User: A glutamate sits among small and hydrophobic side chains on a helix of my target, a DUF3135 domain-containing protein from Solimonas. How does my nanobody meet it?

Target: MSWRLPIGGPGPEPVEFLADALAASPARRESLWQELRTADPGTDQKLRVALMQSVPDHSGYNRAVAQKRLRKLLSQHLSPGQRAAAQVRLSELDSASQCQVEVQSLRQRMAAVVEIERRLNGGR

Starting nanobody, numbered sequentially rather than by an antibody scheme: EVQLVESGGGLVQAGESLRLSCAASGSTSSINFMGWYRQPPGKQREGVAAIIAKDRTFYAESVKGRFAISKANAKNTVYLQMNSLRPEDTAVYYCKVLAGGSSYWGQGTQVTVSS

Advisor: That is target Glu16, which takes a hydrogen bond from binder Tyr37 and a salt bridge from binder Lys96. The nanobody's loops also cover a hydrophobic patch around target Val15, Ala19 and Val88, and reach target Glu92. All structures and binding outcomes here are computed, with no experiment behind them.

User: Real talk: in the first round, are the binder substitutions Phe33 to Asp, Arg56 to Pro and Tyr59 to Leu bad news?

Advisor: Yes, predicted binding suffers badly. In the baseline, the best design so far, Phe33 rests on target Val15, Glu16 and Ala19, Arg56 pairs with target Glu92, and Tyr59 grazes target Ala84. The variant cannot be placed reliably. An aspartate beside target Glu16 may be repelled, but the substitutions cannot be judged separately.

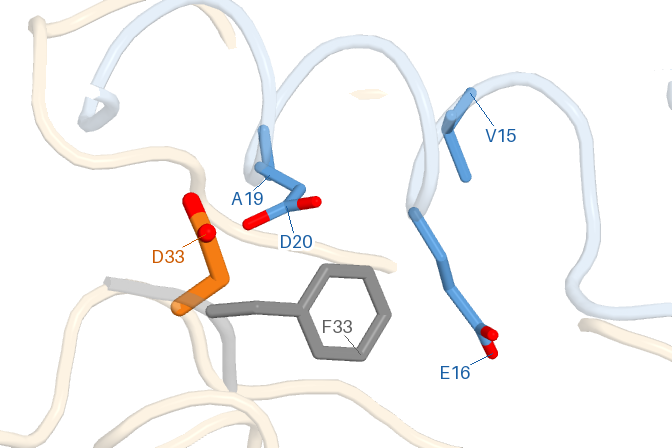
Binder Phe33 (gray) to Asp (orange), overlaid on the baseline pose, with target Val15, Glu16, Ala19 and Asp20 in blue. The close-ups each come from a single predicted structure, whose polar contacts are dashed; the text counts only contacts that most of the models share.

User: Does Asn32 to Leu improve binding, or is it a liability?

Advisor: It is a large predicted liability. Asn32, in CDR1, hydrogen-bonds to the backbone of target Ala19 and touches target Ala23. With leucine, no dependable pose emerges, plausibly because its side chain cannot make that bond.

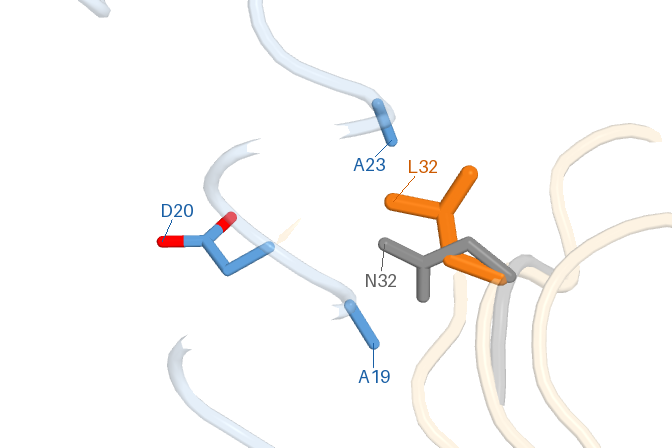
Asn32 to Leu, overlaid on the baseline pose, with target Ala19, Asp20 and Ala23.

User: Do Phe33 to Tyr, Ile52 to Phe and Arg56 to His confer improved recognition?

Advisor: No, modelled recognition worsens. Ile52, in CDR2, lies against target Leu18 and Ala19, and binder Phe33 shares that helix. The variant's placement is uncertain. Larger side chains may crowd the helix, and histidine may forfeit the salt bridge to target Glu92.

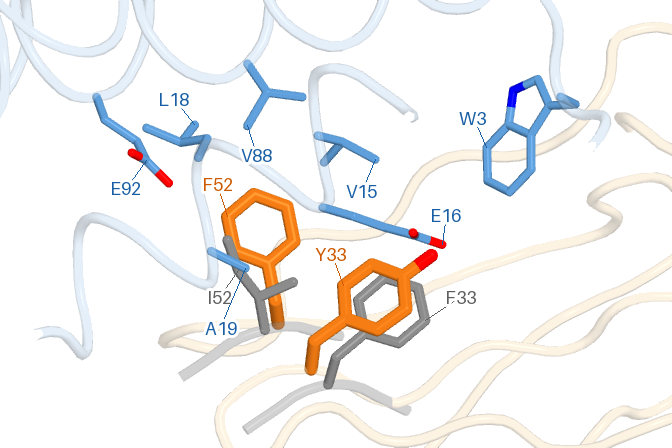
Ile52 to Phe and Phe33 to Tyr, with target Val15, Glu16, Leu18 and Ala19.

User: Would ordering Phe58 to Tyr give me a better binder?

Advisor: No, a roughly equivalent one is predicted. Phe58, in CDR2, sits on target Val15, Ala85 and Val88. In a shifted pose, tyrosine keeps both valines but leaves the alanine. The baseline retains phenylalanine.

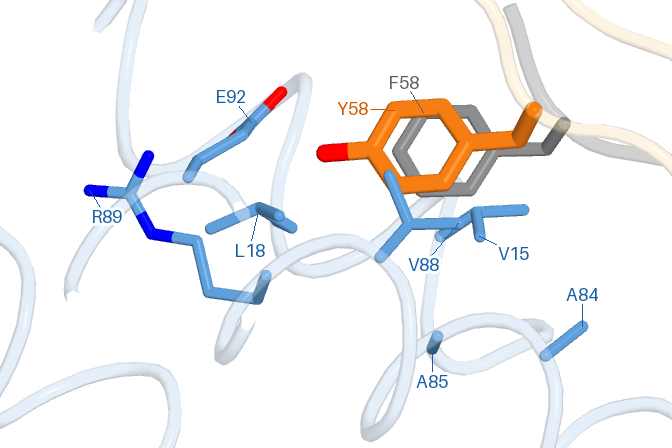
Phe58 to Tyr, with target Val15, Leu18, Ala85 and Val88.

User: Is Tyr59 to Phe expected to enhance or reduce affinity?

Advisor: It is expected to do neither. Either ring at this CDR2 position only brushes target Ala84, so the hydroxyl appears to matter little. The pose moves and binder Arg56 reaches target Leu22, without evident benefit.

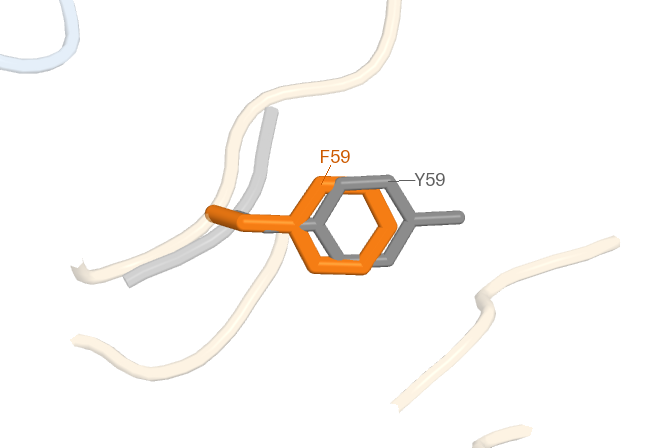
Tyr59 to Phe, with no target residue near enough to draw.

User: Classify Arg56 to Lys as affinity-enhancing, affinity-reducing or neutral.

Advisor: Neutral, by prediction. Arg56, in CDR2, forms a salt bridge with target Glu92 but lies near the likewise positive target Arg89. Lysine keeps the bridge and avoids that close approach, which apparently is not enough to help.

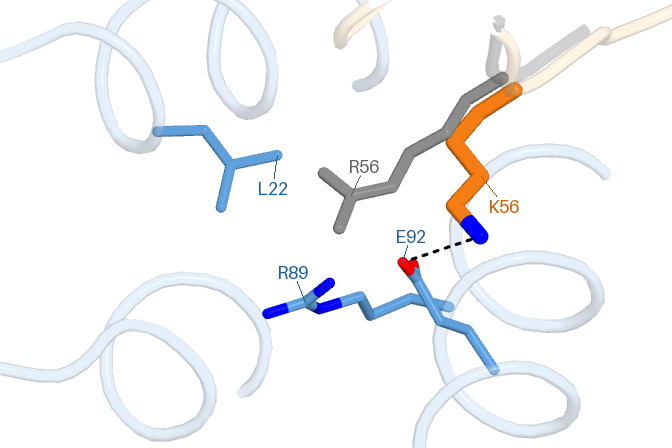
Arg56 to Lys, with target Leu22, Arg89 and Glu92.

User: Is Arg56 to Ser bad news for binding?

Advisor: No, good news: predicted binding rises. Serine trades the salt bridge for a hydrogen bond to target Glu92 and removes the positive charge near target Arg89. As the pose adjusts, binder Asn32 gains a hydrogen bond to target Asp20. Since lysine brings no gain, a short polar side chain may matter more than relief of repulsion alone. Ser56 enters the baseline.

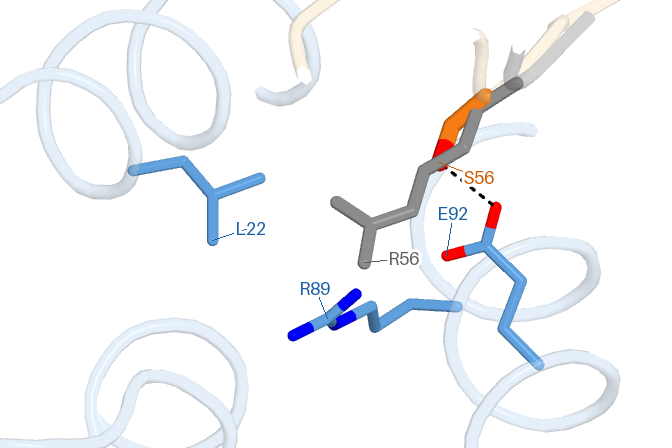
Arg56 to Ser, with target Leu22, Arg89 and Glu92.

User: Does Asn32 to His improve binding, or is it a liability?

Advisor: It improves computed binding. Histidine gives up the backbone bond to target Ala19 but lies against both that residue and target Ala23, while still hydrogen-bonding to target Asp20. The ring seems to combine packing with a polarity that leucine lacks. His32 is carried forward.

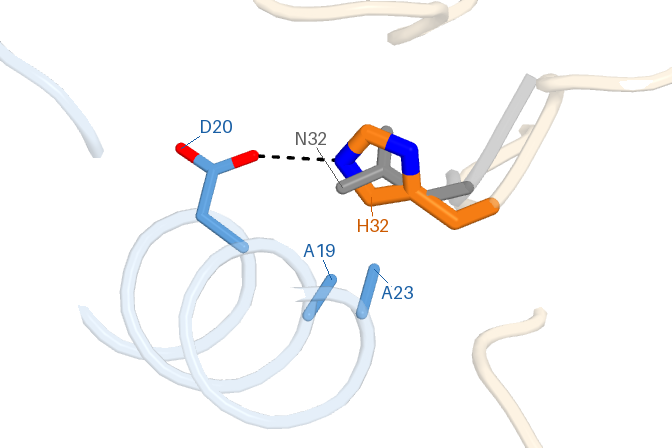
Asn32 to His, with target Ala19, Asp20 and Ala23.

User: Do Asp55 to Gly, Leu98 to Lys and Ala99 to Asp confer improved recognition?

Advisor: Yes, predicted recognition improves. Leu98, in CDR3, simply leans on target Glu16, whereas lysine keeps that contact and adds salt bridges to target Glu16 and Asp20. Binder positions 55 and 99 have no lasting target contact before or after. The pose also shifts, passing target Leu18 from binder Ile52 to Phe58. Charge pairing is a plausible cause, though this round does not isolate it. All three substitutions join the baseline.

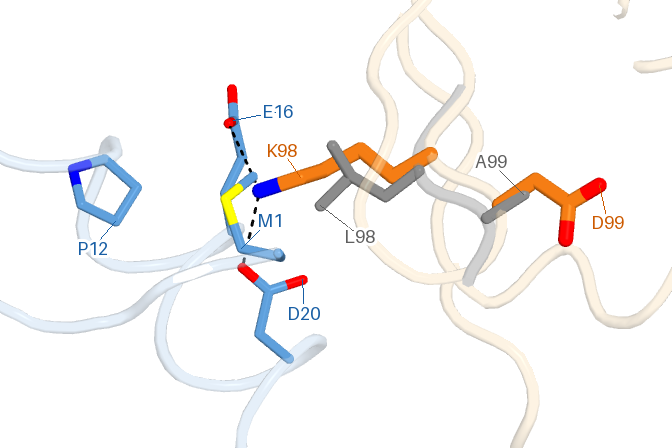
Leu98 to Lys and Ala99 to Asp, with target Pro12, Glu16 and Asp20.

User: Would ordering Ile52 to Thr, Phe58 to Leu and Gly101 to Ser give me a better binder?

Advisor: No, a far worse one is predicted. Thr52 leaves target Ala19 and hydrogen-bonds to target Glu92, which binder Lys54 and Ser56 now press against too. Leu58 exchanges target Leu18 and Ala85 for Trp3 and Ala84, while binder position 101 stays unengaged. The new contacts apparently cannot replace the old hydrophobic fit.

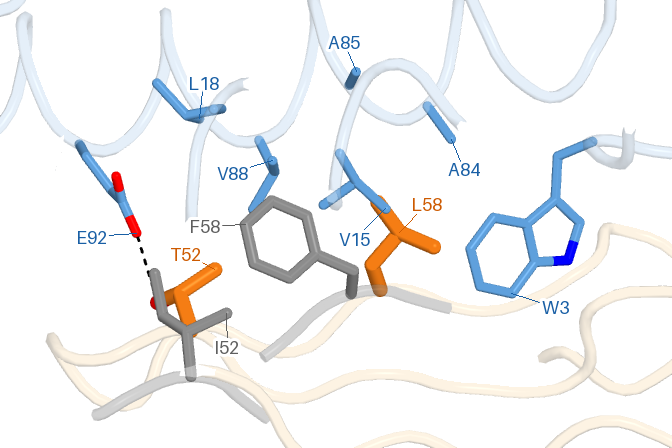
Phe58 to Leu and Ile52 to Thr, with target Trp3, Val15, Val88 and Glu92.

User: On the present baseline, is Phe58 to Tyr expected to enhance or reduce affinity?

Advisor: It is expected to reduce it. Tyrosine holds target Val15, Ala85 and Val88 but loses Leu18. In the earlier, neutral round, Phe58 has no contact with that leucine to lose, which may explain the difference. A substitution tolerated in one design can be costly in another.

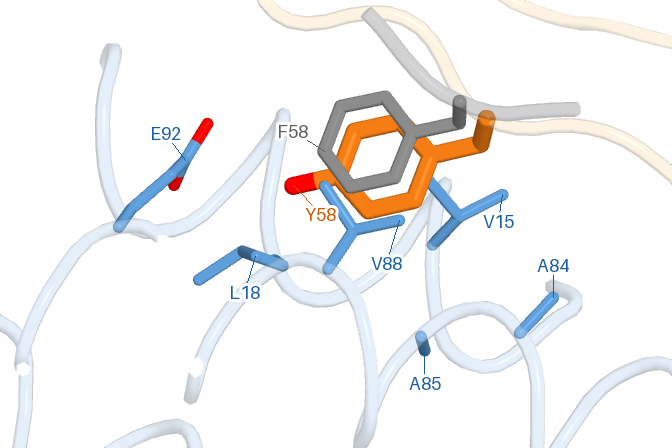
Phe58 to Tyr, with target Val15, Leu18, Ala85 and Val88.

User: Classify Phe58 to Lys as affinity-enhancing, affinity-reducing or neutral.

Advisor: Strongly affinity-reducing, as modelled. Phenylalanine nestles among target Val15, Leu18, Ala85 and Val88, and the lysine variant finds no convincing pose. Burying a charge among those nonpolar side chains is probably too costly.

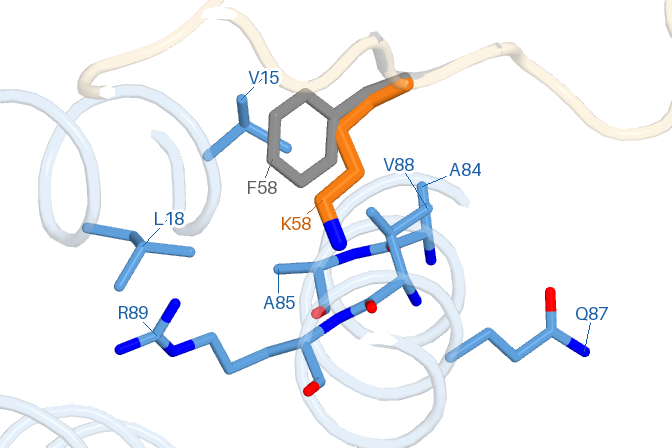
Phe58 to Lys, overlaid on the baseline pose, with target Val15, Leu18, Ala85 and Val88.

User: Real talk: are His32 to Val, Phe58 to Tyr and Ser102 to Gly bad news?

Advisor: Yes, predicted binding suffers greatly. Val32 touches only target Ala23, losing target Ala19 and the hydrogen bond to Asp20. Tyr58 again misses target Leu18, and binder position 102 has no stable contact either way. The drop exceeds that for tyrosine alone, suggesting an added cost, most plausibly from valine.

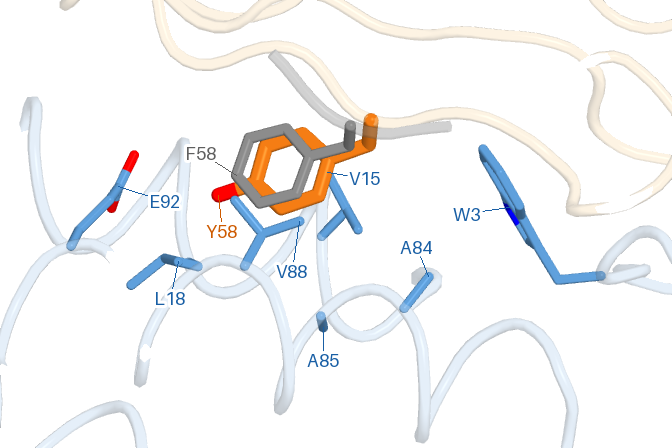
Phe58 to Tyr, with target Val15, Leu18, Ala85 and Val88.

User: Do His32 to Tyr, Ser56 to Val and Thr57 to Leu improve binding, or are they a liability?

Advisor: Together they are a predicted liability. Tyr32 preserves histidine's contacts, including the bond to target Asp20, and binder position 57 still only skims target Val88. Val56 touches target Glu92 but cannot hydrogen-bond through its side chain, and target Leu18 passes from binder Phe58 back to Ile52. Either change could contribute.

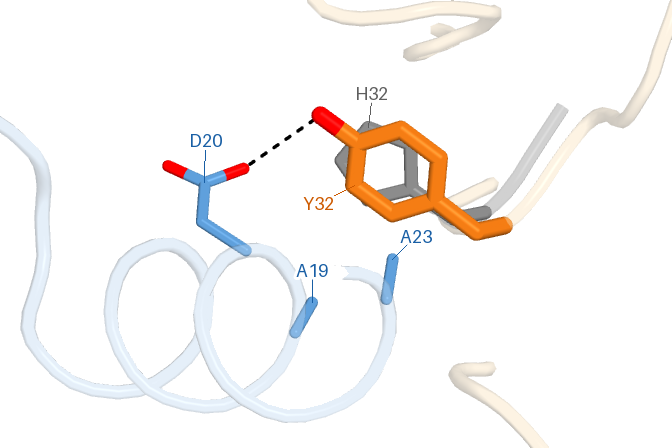
His32 to Tyr, with target Ala19, Asp20 and Ala23.

User: Does Phe58 to Leu alone confer improved recognition?

Advisor: No, computed recognition worsens sharply. Leucine keeps target Val15 and Val88 and picks up Trp3, but loses Leu18 and Ala85. In the altered pose, binder Ile52 takes over target Leu18 and binder Ser56 rests against target Glu92, without making up the loss. Hydrophobicity alone seems insufficient, and the broad, flat ring probably matters.

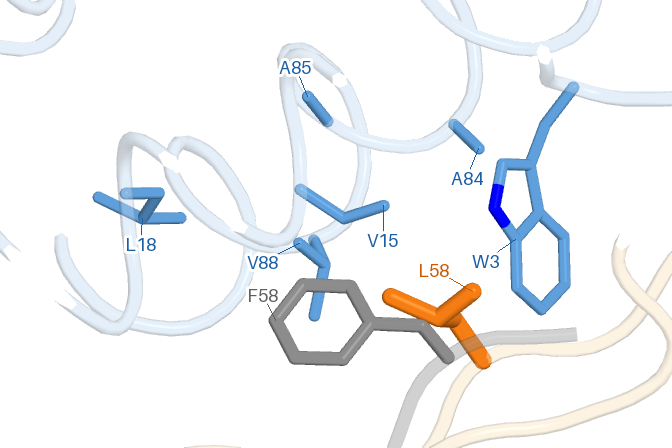
Phe58 to Leu, with target Trp3, Val15, Leu18, Ala85 and Val88.

User: Would ordering His32 to Asn, Ser56 to Val and Lys98 to Leu give me a better binder?

Advisor: No, a much worse one is expected. Asn32 regains the backbone bond to target Ala19 but lacks the bond to target Asp20. Val56 loses the hydrogen bond to target Glu92, and Leu98 loses the salt bridges to target Glu16 and Asp20. Although binder Phe33 gains contact with target Val15, the result suggests that these polar links matter collectively.

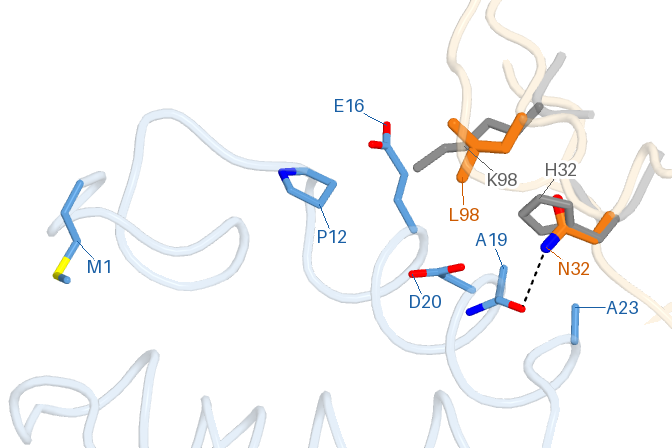
His32 to Asn and Lys98 to Leu, with target Glu16, Ala19, Asp20 and Ala23.

User: Which design is best overall?

Advisor: It is the baseline from round nine, carrying Asn32 to His, Asp55 to Gly, Arg56 to Ser, Leu98 to Lys and Ala99 to Asp. It is predicted to bind far better than the start, with a confidently modelled interface.

Its sequence: EVQLVESGGGLVQAGESLRLSCAASGSTSSIHFMGWYRQPPGKQREGVAAIIAKGSTFYAESVKGRFAISKANAKNTVYLQMNSLRPEDTAVYYCKVKDGGSSYWGQGTQVTVSS

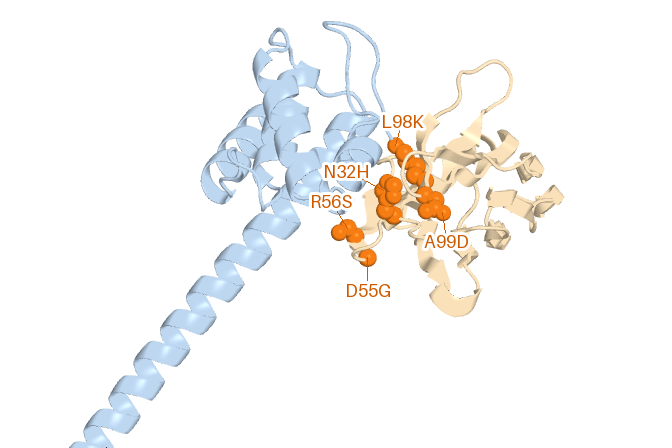
The whole final complex, with the target pale blue, the binder pale orange and the side chains that differ from the start as orange spheres.

User: What does this target want from a binder?

Advisor: The predictions favor a hydrophobic center with polar partners for the surrounding acids. Binder position 58 gives the clearest evidence, preferring phenylalanine against target Val15, Leu18, Ala85 and Val88. Binder Phe33 and Ile52 cover target Ala19, though neither is substituted alone.

Around that center, the predictions favor histidine at binder position 32, to pack on the helix and bond to target Asp20, and a small serine at 56, to bond to target Glu92. Binder Lys98 pairs with target Glu16 and Asp20, although its benefit appears only in combination. Binder Tyr37 and Lys96 also hold target Glu16 but are never varied.

They disfavor leucine or lysine at binder position 58, and tyrosine once that ring reaches target Leu18. They also disfavor leucine at binder position 32, and combinations that replace the partners of the target's acids with purely nonpolar side chains.